The target is adenine phosphoribosyltransferase.

Target sequence: MVASRHVLRDIFSVLNTPSAARDLVSLLESHIHEKCPQVDVFVGLESRGFLFGLPLSTSFFKPFIPIRKKGKLPGKTKEVSFKLEYGEDVFEIQAESIKPGQCVVILDDLLATGGSLKAANELVSSMGGTVGLNLVCIELKDLQGRNNITSPVQSVLQL

Starting minibinder: PSEAEEELKELKKMLKRKKEALPEAKEEKRIAEAEGDPENEEALKEIEQKMKEYRLLIKVLQQMIADLEEEEEEEDEEDEEEDEQ

The two are predicted to dock like this:
């Protein structure tokens, strides 16, 4: 199957349609209730993962913590480097945002090769958190990115 | 056919299947509701989630198809302008 590399463009068309956005959030909530009801903290990857963090944080009454590229977060941070298609990037998270033993749901819009999600998992684990679920809106199954992730992975749509 | 034409054909095929699947799910819901069995609540929730997934997937596929068709039109227009110059 030639799952299009163009799918990256299309989460915005869902978000600009309120009924579709509501359905998407509803499905994300259902997966969390089913797979990780014990969630303590939501972590979202810059920048499209942030879009789902606030509604889920308010719905579950749990904190939302952003992961950003290096240099964008205030205060003390922890870092992880990871490979991109061409080069490397560095993710940061605020150093005391996750406490040891907390159960974390990691949020992003897309799972392609899994590099950014893997890096986010390493970062959360380095703080003593346990990743209970990696939850994404769209998974590109042909790229088999979930194979790079050792903690549970769930997607709403598979292409 | 080009790689883009093959992808477009596959996306349109997926879209057609989901557009046909959505009314089937609606009928499944109607039948479950008409039975009036209170134990159907779990089945109804699963059907409703499936309908949401189908609507979302239809929307994503429609946008992917539109984007691909727009990209092919832009490539053809660029080729025509170069030939005219």
């Amino acid at each position: 199957m030639v799952a299009s590399r163009h799918v990256l463009r299309d989460i915005f068309s869902v978000l600009n349609t309120p009924s579709a956005a509501r359905d998407l959030v509803s499905l994300l909530e259902s997966h969390i209730h089913e797979k990780c009801p014990q969630v303590d903290v939501f972590v979202g990857l810059e920048s499209r993962g942030f879009l789902f963090g606030l509604p889920l944080s308010t719905s579950f009454f749990k904190p939302f913590i952003p992961i950003r590229k290096k240099g964008k977060l205030p205060g003390k941070t922890k870092e992880v480097s990871f490979k991109l298609e061409y080069g490397e990037d560095v993710f940061e998270i605020q150093a005391e945002s996750i406490k040891p033993g907390q159960c974390v749901v990691i949020l992003d819009d897309l799972l392609a090769t899994g590099g950014s999600l893997k890096a986010a998992n390493e970062l959360v684990s380095s703080m003593g958190g346990t990743v209970g679920l990696n939850l994404v809106c769209i998974e590109l199954k042909d790229l088999q990115g979930r194979n790079n992730i050792t903690s549970p992975v769930q997607s709403v749509l598979q292409l | 056919p080009s790689e883009a034409e093959e992808e477009l054909k596959e996306l349109k095929k997926m879209l057609k299947r989901k557009k046909e699947a959505l009314p089937e799910a609606k009928e499944e819901k109607r039948i479950a509701e008409a039975e009036g069995d209170p134990e159907n609540e779990e089945a109804l929730k699963e059907i409703e989630q499936k309908m949401k997934e189908y609507r979302l997937l239809i929307k994503v596929l429609q946008q992917m198809i539109a984007d691909l068709e727009e990209e092919e039109e832009e490539e053809d227009e660029e080729d025509e302008e170069e030939d005219e110059q």

All structures here are modelled, and every effect on binding is a computational judgment of the interface, not a measurement.

## Step 1: Positions 11 and 49

Changing the binder's Leu11 to Tyr and Gln49 to Leu gives a better predicted binder. Gln49 touches the target's Leu27 and hydrogen bonds to Ser30. Leu49 gives up that bond but rests against both residues, plausibly a better match for the greasy Leu27. Tyr11, on the binder's first helix, only grazes the target's Ala3 and Leu159. Either change could be responsible, and both enter the parent, the design that the next step builds on.

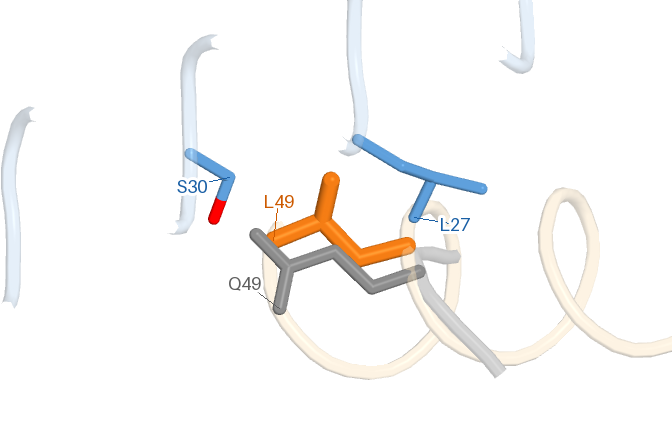
Gln49 to Leu beside the target's Leu27 and Ser30, with the old side chain gray, the new one orange and target residues blue. Dashes in these pictures mark polar contacts in a single prediction; the text goes by what most predictions agree on, which may be fewer bonds.

## Step 2: Positions 52, 56 and 63

Lys52 to Gln, Leu56 to Tyr and Gln63 to Glu together underperform badly in silico. Leu56, on the binder's second helix, sits among the target's hydrophobic Val14, Leu24 and Leu157. Tyr keeps Leu24 but shifts toward Leu27 and Val156, perhaps because the ring is too bulky. Gln52 loses the target's Leu27 and removes a positive charge beside Asp23, while Glu63 moves from Asp10 to Ser13 and Val14. New hydrogen bonds to the target's Ser13 and Ser26 apparently cannot compensate, so the parent stays.

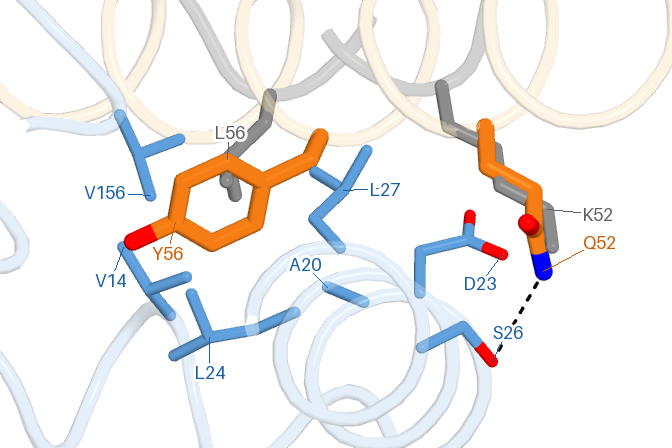
Leu56 to Tyr and Lys52 to Gln near the target's Val14, Asp23, Leu24, Ser26, Leu27 and Val156.

## Step 3: Positions 49 and 59

Leu49 to Ile with Lys59 to Ser is expected to hurt binding. Ile49 only brushes the target's Leu27 and Ser30. Lys59 hydrogen bonds to the target's Thr17 and lies against Ala20, whereas Ser makes no lasting contact. Both replacements probably lack reach, and neither is kept.

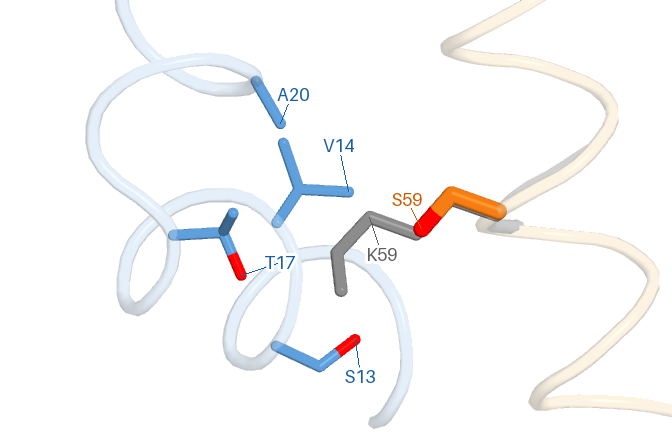
Lys59 to Ser facing the target's Ser13, Val14, Thr17 and Ala20.

## Step 4: Positions 52 and 53

Lys52 to Glu plus Glu53 to Arg is predicted to diminish binding sharply. In the parent, both residues touch the target's Leu27, and Lys52 also meets Asp23 and Ser26. The variant cannot be placed reliably on the target, so there are no new contacts to interpret. Repulsion between Glu52 and the target's Asp23 is one possible cause. The pair is dropped.

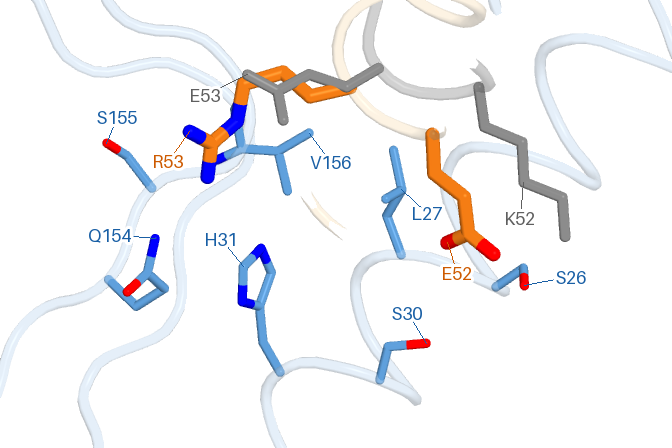
Lys52 to Glu and Glu53 to Arg, shown with the target's Ser26, Leu27, Ser30 and Val156.

## Step 5: Positions 7, 60 and 71

Glu7 to Ile, Val60 to Leu and Glu71 to Asp leave predicted binding about level. Ile7 firms up a marginal contact with the target's Val2. Leu60 exchanges the target's Leu157 for Ile138 and Leu159, and Asp71 moves a salt bridge from Arg5 to Arg9. These look like even trades, and the parent is retained.

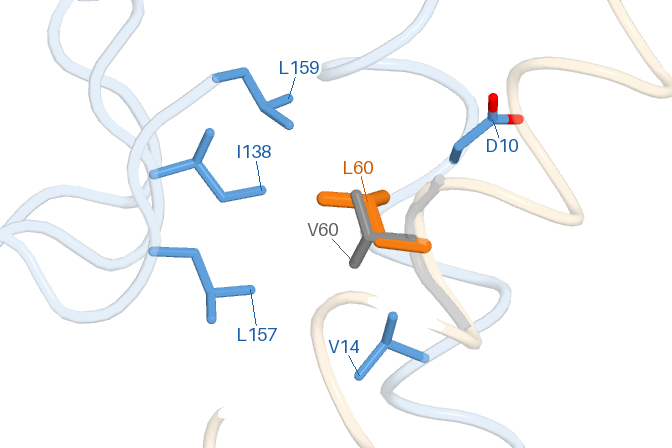
Val60 to Leu among the target's Asp10, Ile138, Leu157 and Leu159.

## Step 6: Positions 56 and 57

With Leu56 to Trp and Leu57 to Phe, the design is a poorer predicted binder. Both rings reach the target's Val156, but Trp56 loses Leu157, and farther along the helix the binder's Met64 slips off the target's Ala3 and Val7. As with Tyr56, extra bulk may disturb how the helix sits. Both leucines stay.

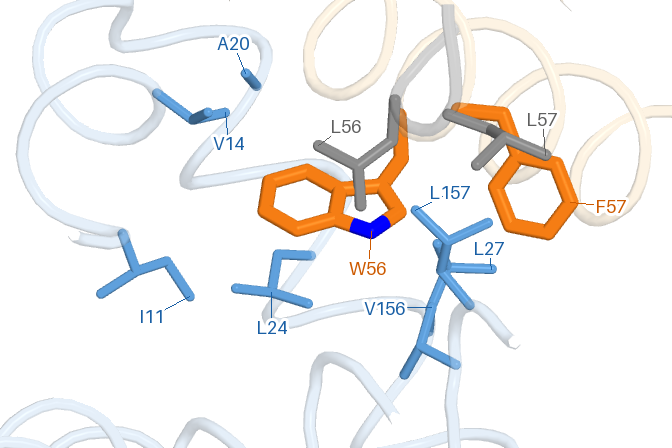
Leu56 to Trp and Leu57 to Phe near the target's Val14, Ala20, Leu24, Val156 and Leu157.

## Step 7: Positions 47 and 60

Ile47 to Val with Val60 to Leu makes little difference in silico. Neither residue at 47 engages the target. Leu60 again reaches the target's Ile138 and Leu159, this time leaving both Asp10 and Leu157. The larger side chain seems just to relocate the packing, and the parent stands.

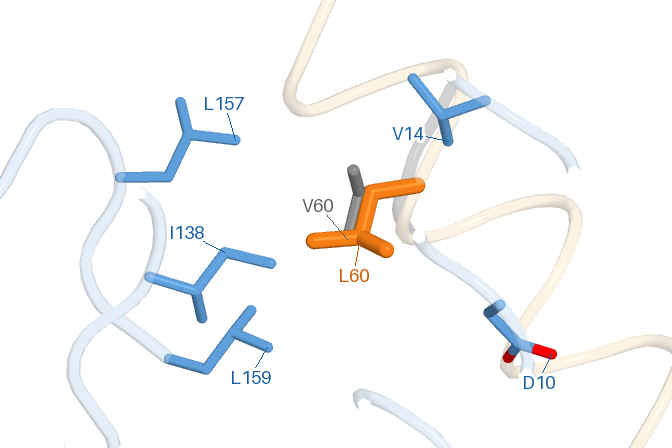
Val60 to Leu with the target's Asp10, Val14, Ile138, Leu157 and Leu159.

## Step 8: Positions 49, 70 and 71

The combination of Leu49 to Val, Glu70 to Asn and Glu71 to His underperforms in silico. Val49 keeps the target's Leu27 but misses Ser30. His71 loses Glu's salt bridge to the target's Arg5 and hydrogen bond to His6, while position 70 has no stable contact either way. Shorter reach at 49 or lost negative charge could explain the result. None of the changes is kept.

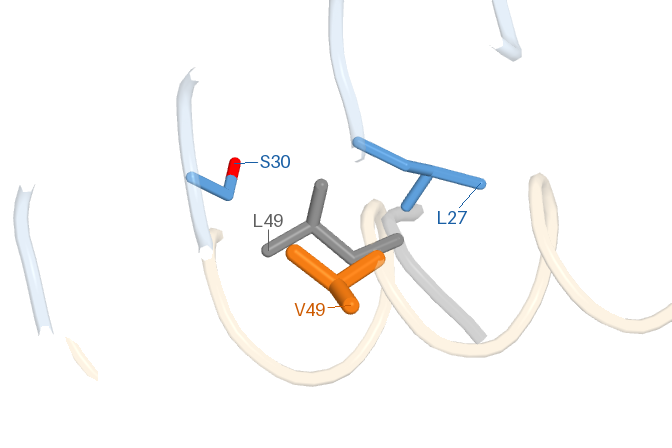
Leu49 to Val opposite the target's Leu27 and Ser30.

## Step 9: Positions 10, 59 and 64

Glu10 to Arg, Lys59 to Met and Met64 to Gln are together predicted to boost binding. Arg10 forms a salt bridge with the target's Asp142, where Glu had no steady partner. Met59 gives up the hydrogen bond to the target's Thr17 but spreads across Ser13, Val14, Thr17 and Ala20, a patch that should suit a flexible, uncharged chain. The binder's Tyr11 also settles against the target's Leu159.

Gln64, however, keeps only the target's Asp10, losing Met's contacts with Ala3, His6, Val7 and Leu159, so it may simply be a passenger. All three changes go into the new parent.

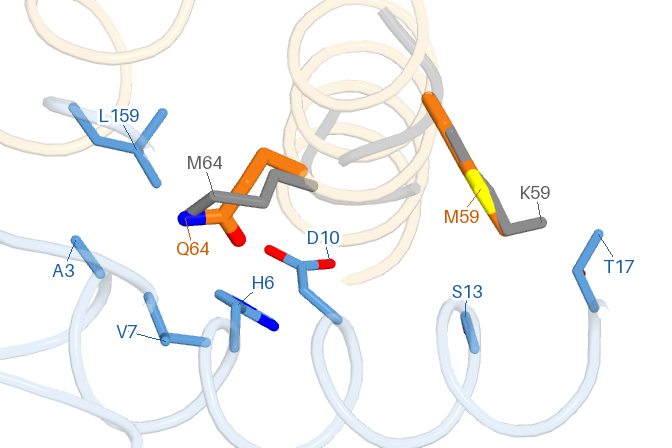
Met64 to Gln and Lys59 to Met near the target's Ala3, His6, Val7, Asp10, Ser13, Thr17 and Leu159.

## Step 10: Positions 7 and 63

Glu7 to Lys and Gln63 to Phe come out roughly neutral for predicted binding. Lys7 only skims the target's Ala3 and Asp142. Phe63 keeps the target's Asp10 and adds Ser13, polar partners that probably offer an aromatic ring little. The parent is unchanged.

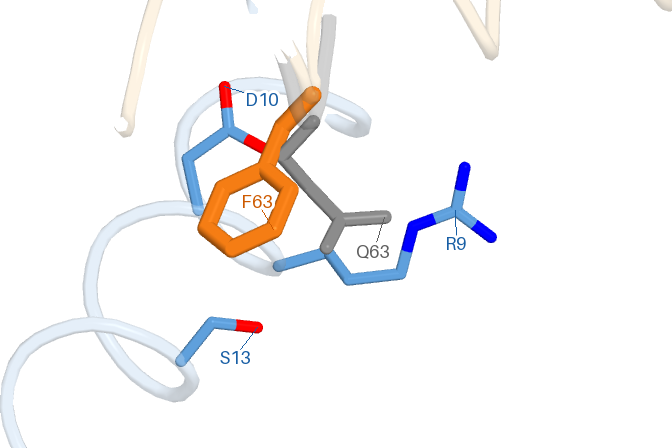
Gln63 to Phe beside the target's Arg9, Asp10 and Ser13.

## Step 11: Positions 67 and 71

Asp67 to Ser with Glu71 to Asp is expected neither to help nor to hurt. Ser67 still touches the target's His6 but loses the hydrogen bond to it and the salt bridge to Arg9. It also removes a negative charge near the target's Asp10, which may offset those losses. Asp71 holds His6 much as Glu does. Neither change is adopted.

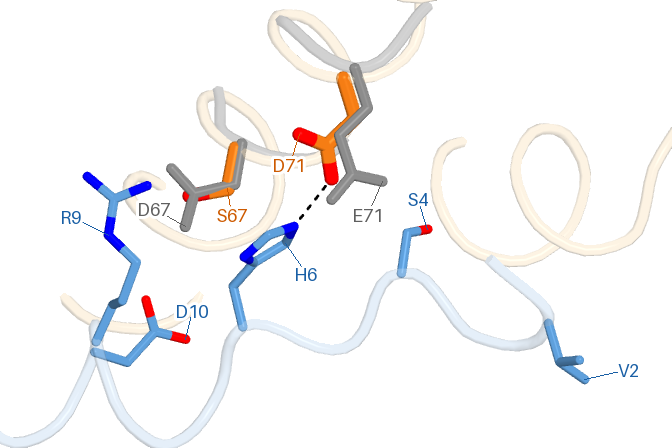
Asp67 to Ser and Glu71 to Asp near the target's His6, Arg9 and Asp10.

## Step 12: Positions 11 and 64

Tyr11 to Trp and Gln64 to His yield a poorer predicted binder. Trp11 meets the target's Leu159 as Tyr does, and His64 adds contact with His6 and a hydrogen bond to Asp10. Although the binder's Gln63 loses Asp10, the contacts do not really explain the decline. The parent stays.

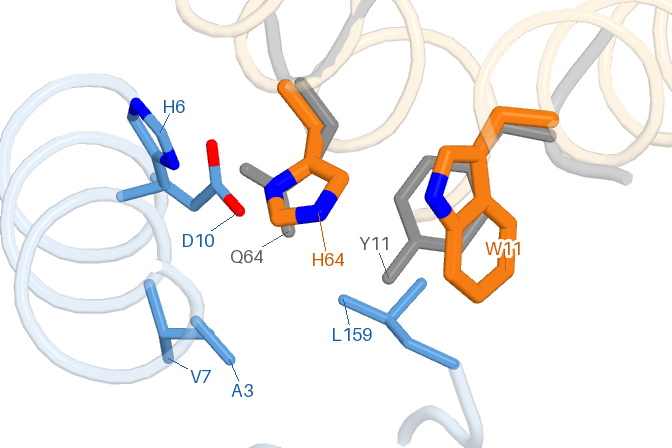
Gln64 to His and Tyr11 to Trp with the target's His6, Asp10 and Leu159.

## Step 13: Positions 10 and 59

Arg10 to Phe plus Met59 to Ile is predicted to weaken binding. Phe10 loses the salt bridge to the target's Asp142 and finds nothing in its place. The shorter, branched Ile59 keeps the target's Ser13 and Val14 but not Thr17 or Ala20. Either loss could matter, and Arg10 and Met59 remain.

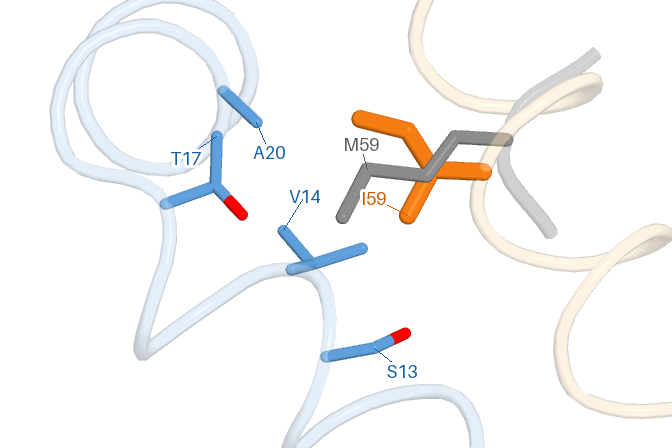
Met59 to Ile facing the target's Ser13, Val14, Thr17 and Ala20.

## Step 14: Positions 53, 63 and 71

A variant carrying Glu53 to His, Gln63 to Gly and Glu71 to Asp roughly matches the parent in silico. His53 keeps the target's Leu27 and adds a hydrogen bond to the backbone of Val156, while Asp71 gains a salt bridge to Arg5. Gly63 hardly reaches the target's Asp10, so either Gln63 contributes little or the gains mask its loss. The variant is set aside.

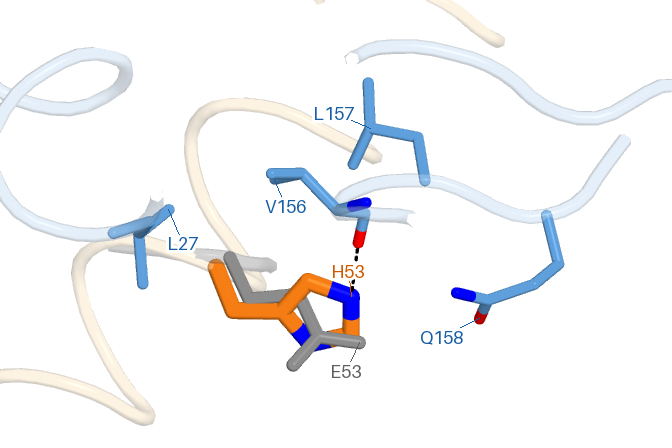
Glu53 to His near the target's Leu27, Val156, Leu157 and Gln158.

## Step 15: Positions 53 and 71

Glu53 to Lys and Glu71 to Arg have no clear effect on predicted binding. Lys53 trades the target's Leu27 for a hydrogen bond to Gln158, and Arg71 lets go of His6. Both positions seem to tolerate charge reversal, which makes Glu52 the likelier problem in step 4. The parent is kept.

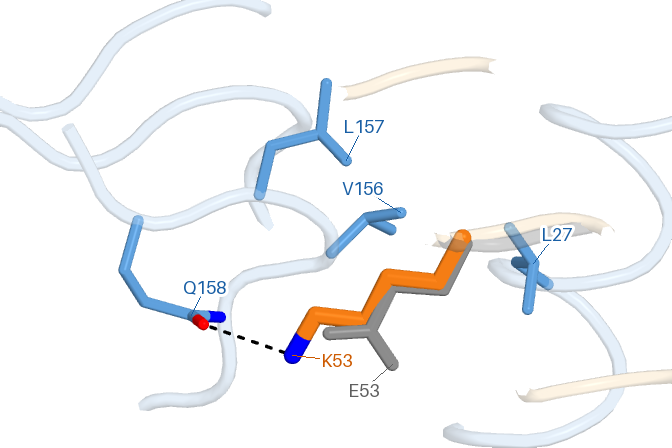
Glu53 to Lys with the target's Leu27, Val156, Leu157 and Gln158.

## Step 16: Positions 53, 57 and 60

Predicted binding holds about steady with Glu53 to His, Leu57 to Met and Val60 to Leu. His53 swaps the target's Leu27 for the Val156 backbone bond, Met57 adds Gln158 to Leu157, and Leu60 trades Asp10 for Ile138. The binder's Leu56 loses the target's Val14, as in the other Leu60 variants, which may cancel any gain. Nothing is carried forward.

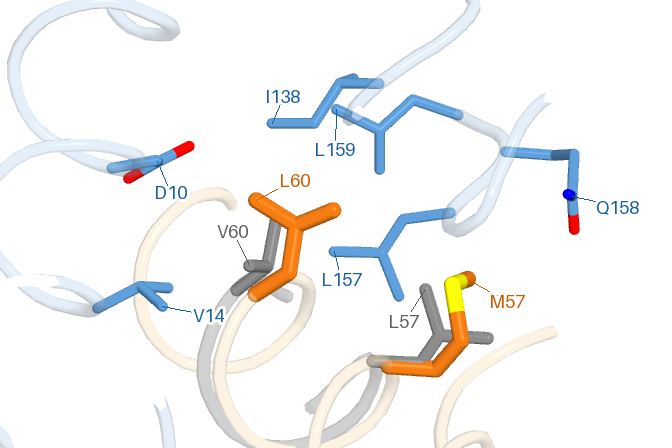
Val60 to Leu and Leu57 to Met near the target's Asp10, Val14, Ile138, Leu157, Gln158 and Leu159.

## Step 17: Positions 53, 59 and 63

Glu53 to Ser, Met59 to Ile and Gln63 to His are together expected to hurt binding. Ser53 makes only glancing contact with the target's Leu27 and Leu157, and His63 moves from Asp10 to Ser13. Ile59 retains just a faint touch on the target's Val14 and Ala20. It also appears in the decline at step 13, making it a reasonable suspect, and the parent stays.

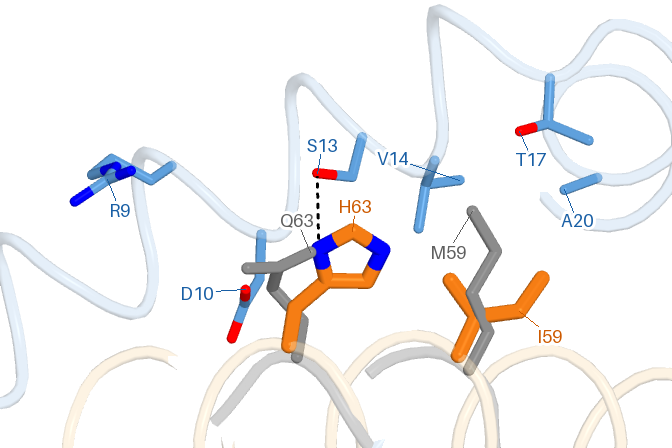
Met59 to Ile and Gln63 to His near the target's Asp10, Ser13, Val14, Thr17 and Ala20.

## What this target wants

The best design overall comes from step 9. It differs from the start by Arg10, Tyr11, Leu49, Met59 and Gln64, and its interface is predicted with confidence.

Final sequence: PSEAEEELKRYKKMLKRKKEALPEAKEEKRIAEAEGDPENEEALKEIELKMKEYRLLIMVLQQQIADLEEEEEEEDEEDEEEDEQ

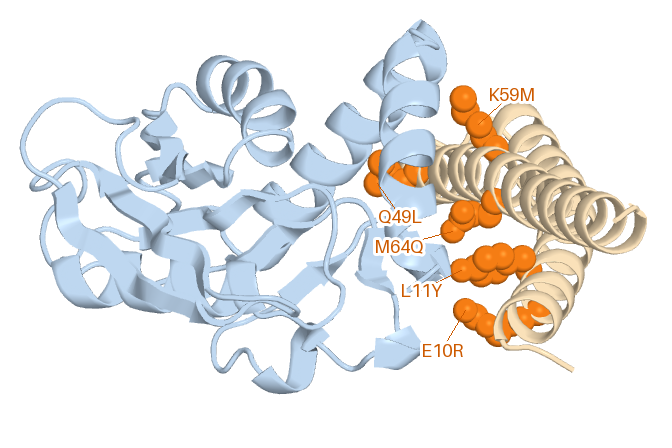
The final complex, with the target pale blue, the binder pale orange and side chains that differ from the start as orange spheres.

Since no change is tested alone, individual preferences are inferences. The predictions favor a mostly aliphatic face on the binder's second helix. Leu49 covers the target's Leu27 and Ser30, Leu56 fits among Val14, Ala20, Leu24 and Leu157, and the long Met59 spans the patch from Ser13 to Ala20. The binder's Leu57, Val60, Leu61 and Tyr11 cover the target's Leu157 and Leu159, with Met at 57 and Leu at 60 tolerated.

Around that core, the models favor complementary charge: the binder's Lys52 and Arg55 beside the target's Asp23, and Arg10 against Asp142. The binder's acidic residues at 67, 70 and 71 meet the target's His6 and Arg9, although 67 and 71 accept substitutes, as do 7, 53 and 63.

The predictions argue against aromatic bulk at 56 and 57, short or beta-branched side chains at 49 and 59, and removing the positive charge at 10 or 52. An extra hydrogen bond or contact does not reliably make a better predicted binder.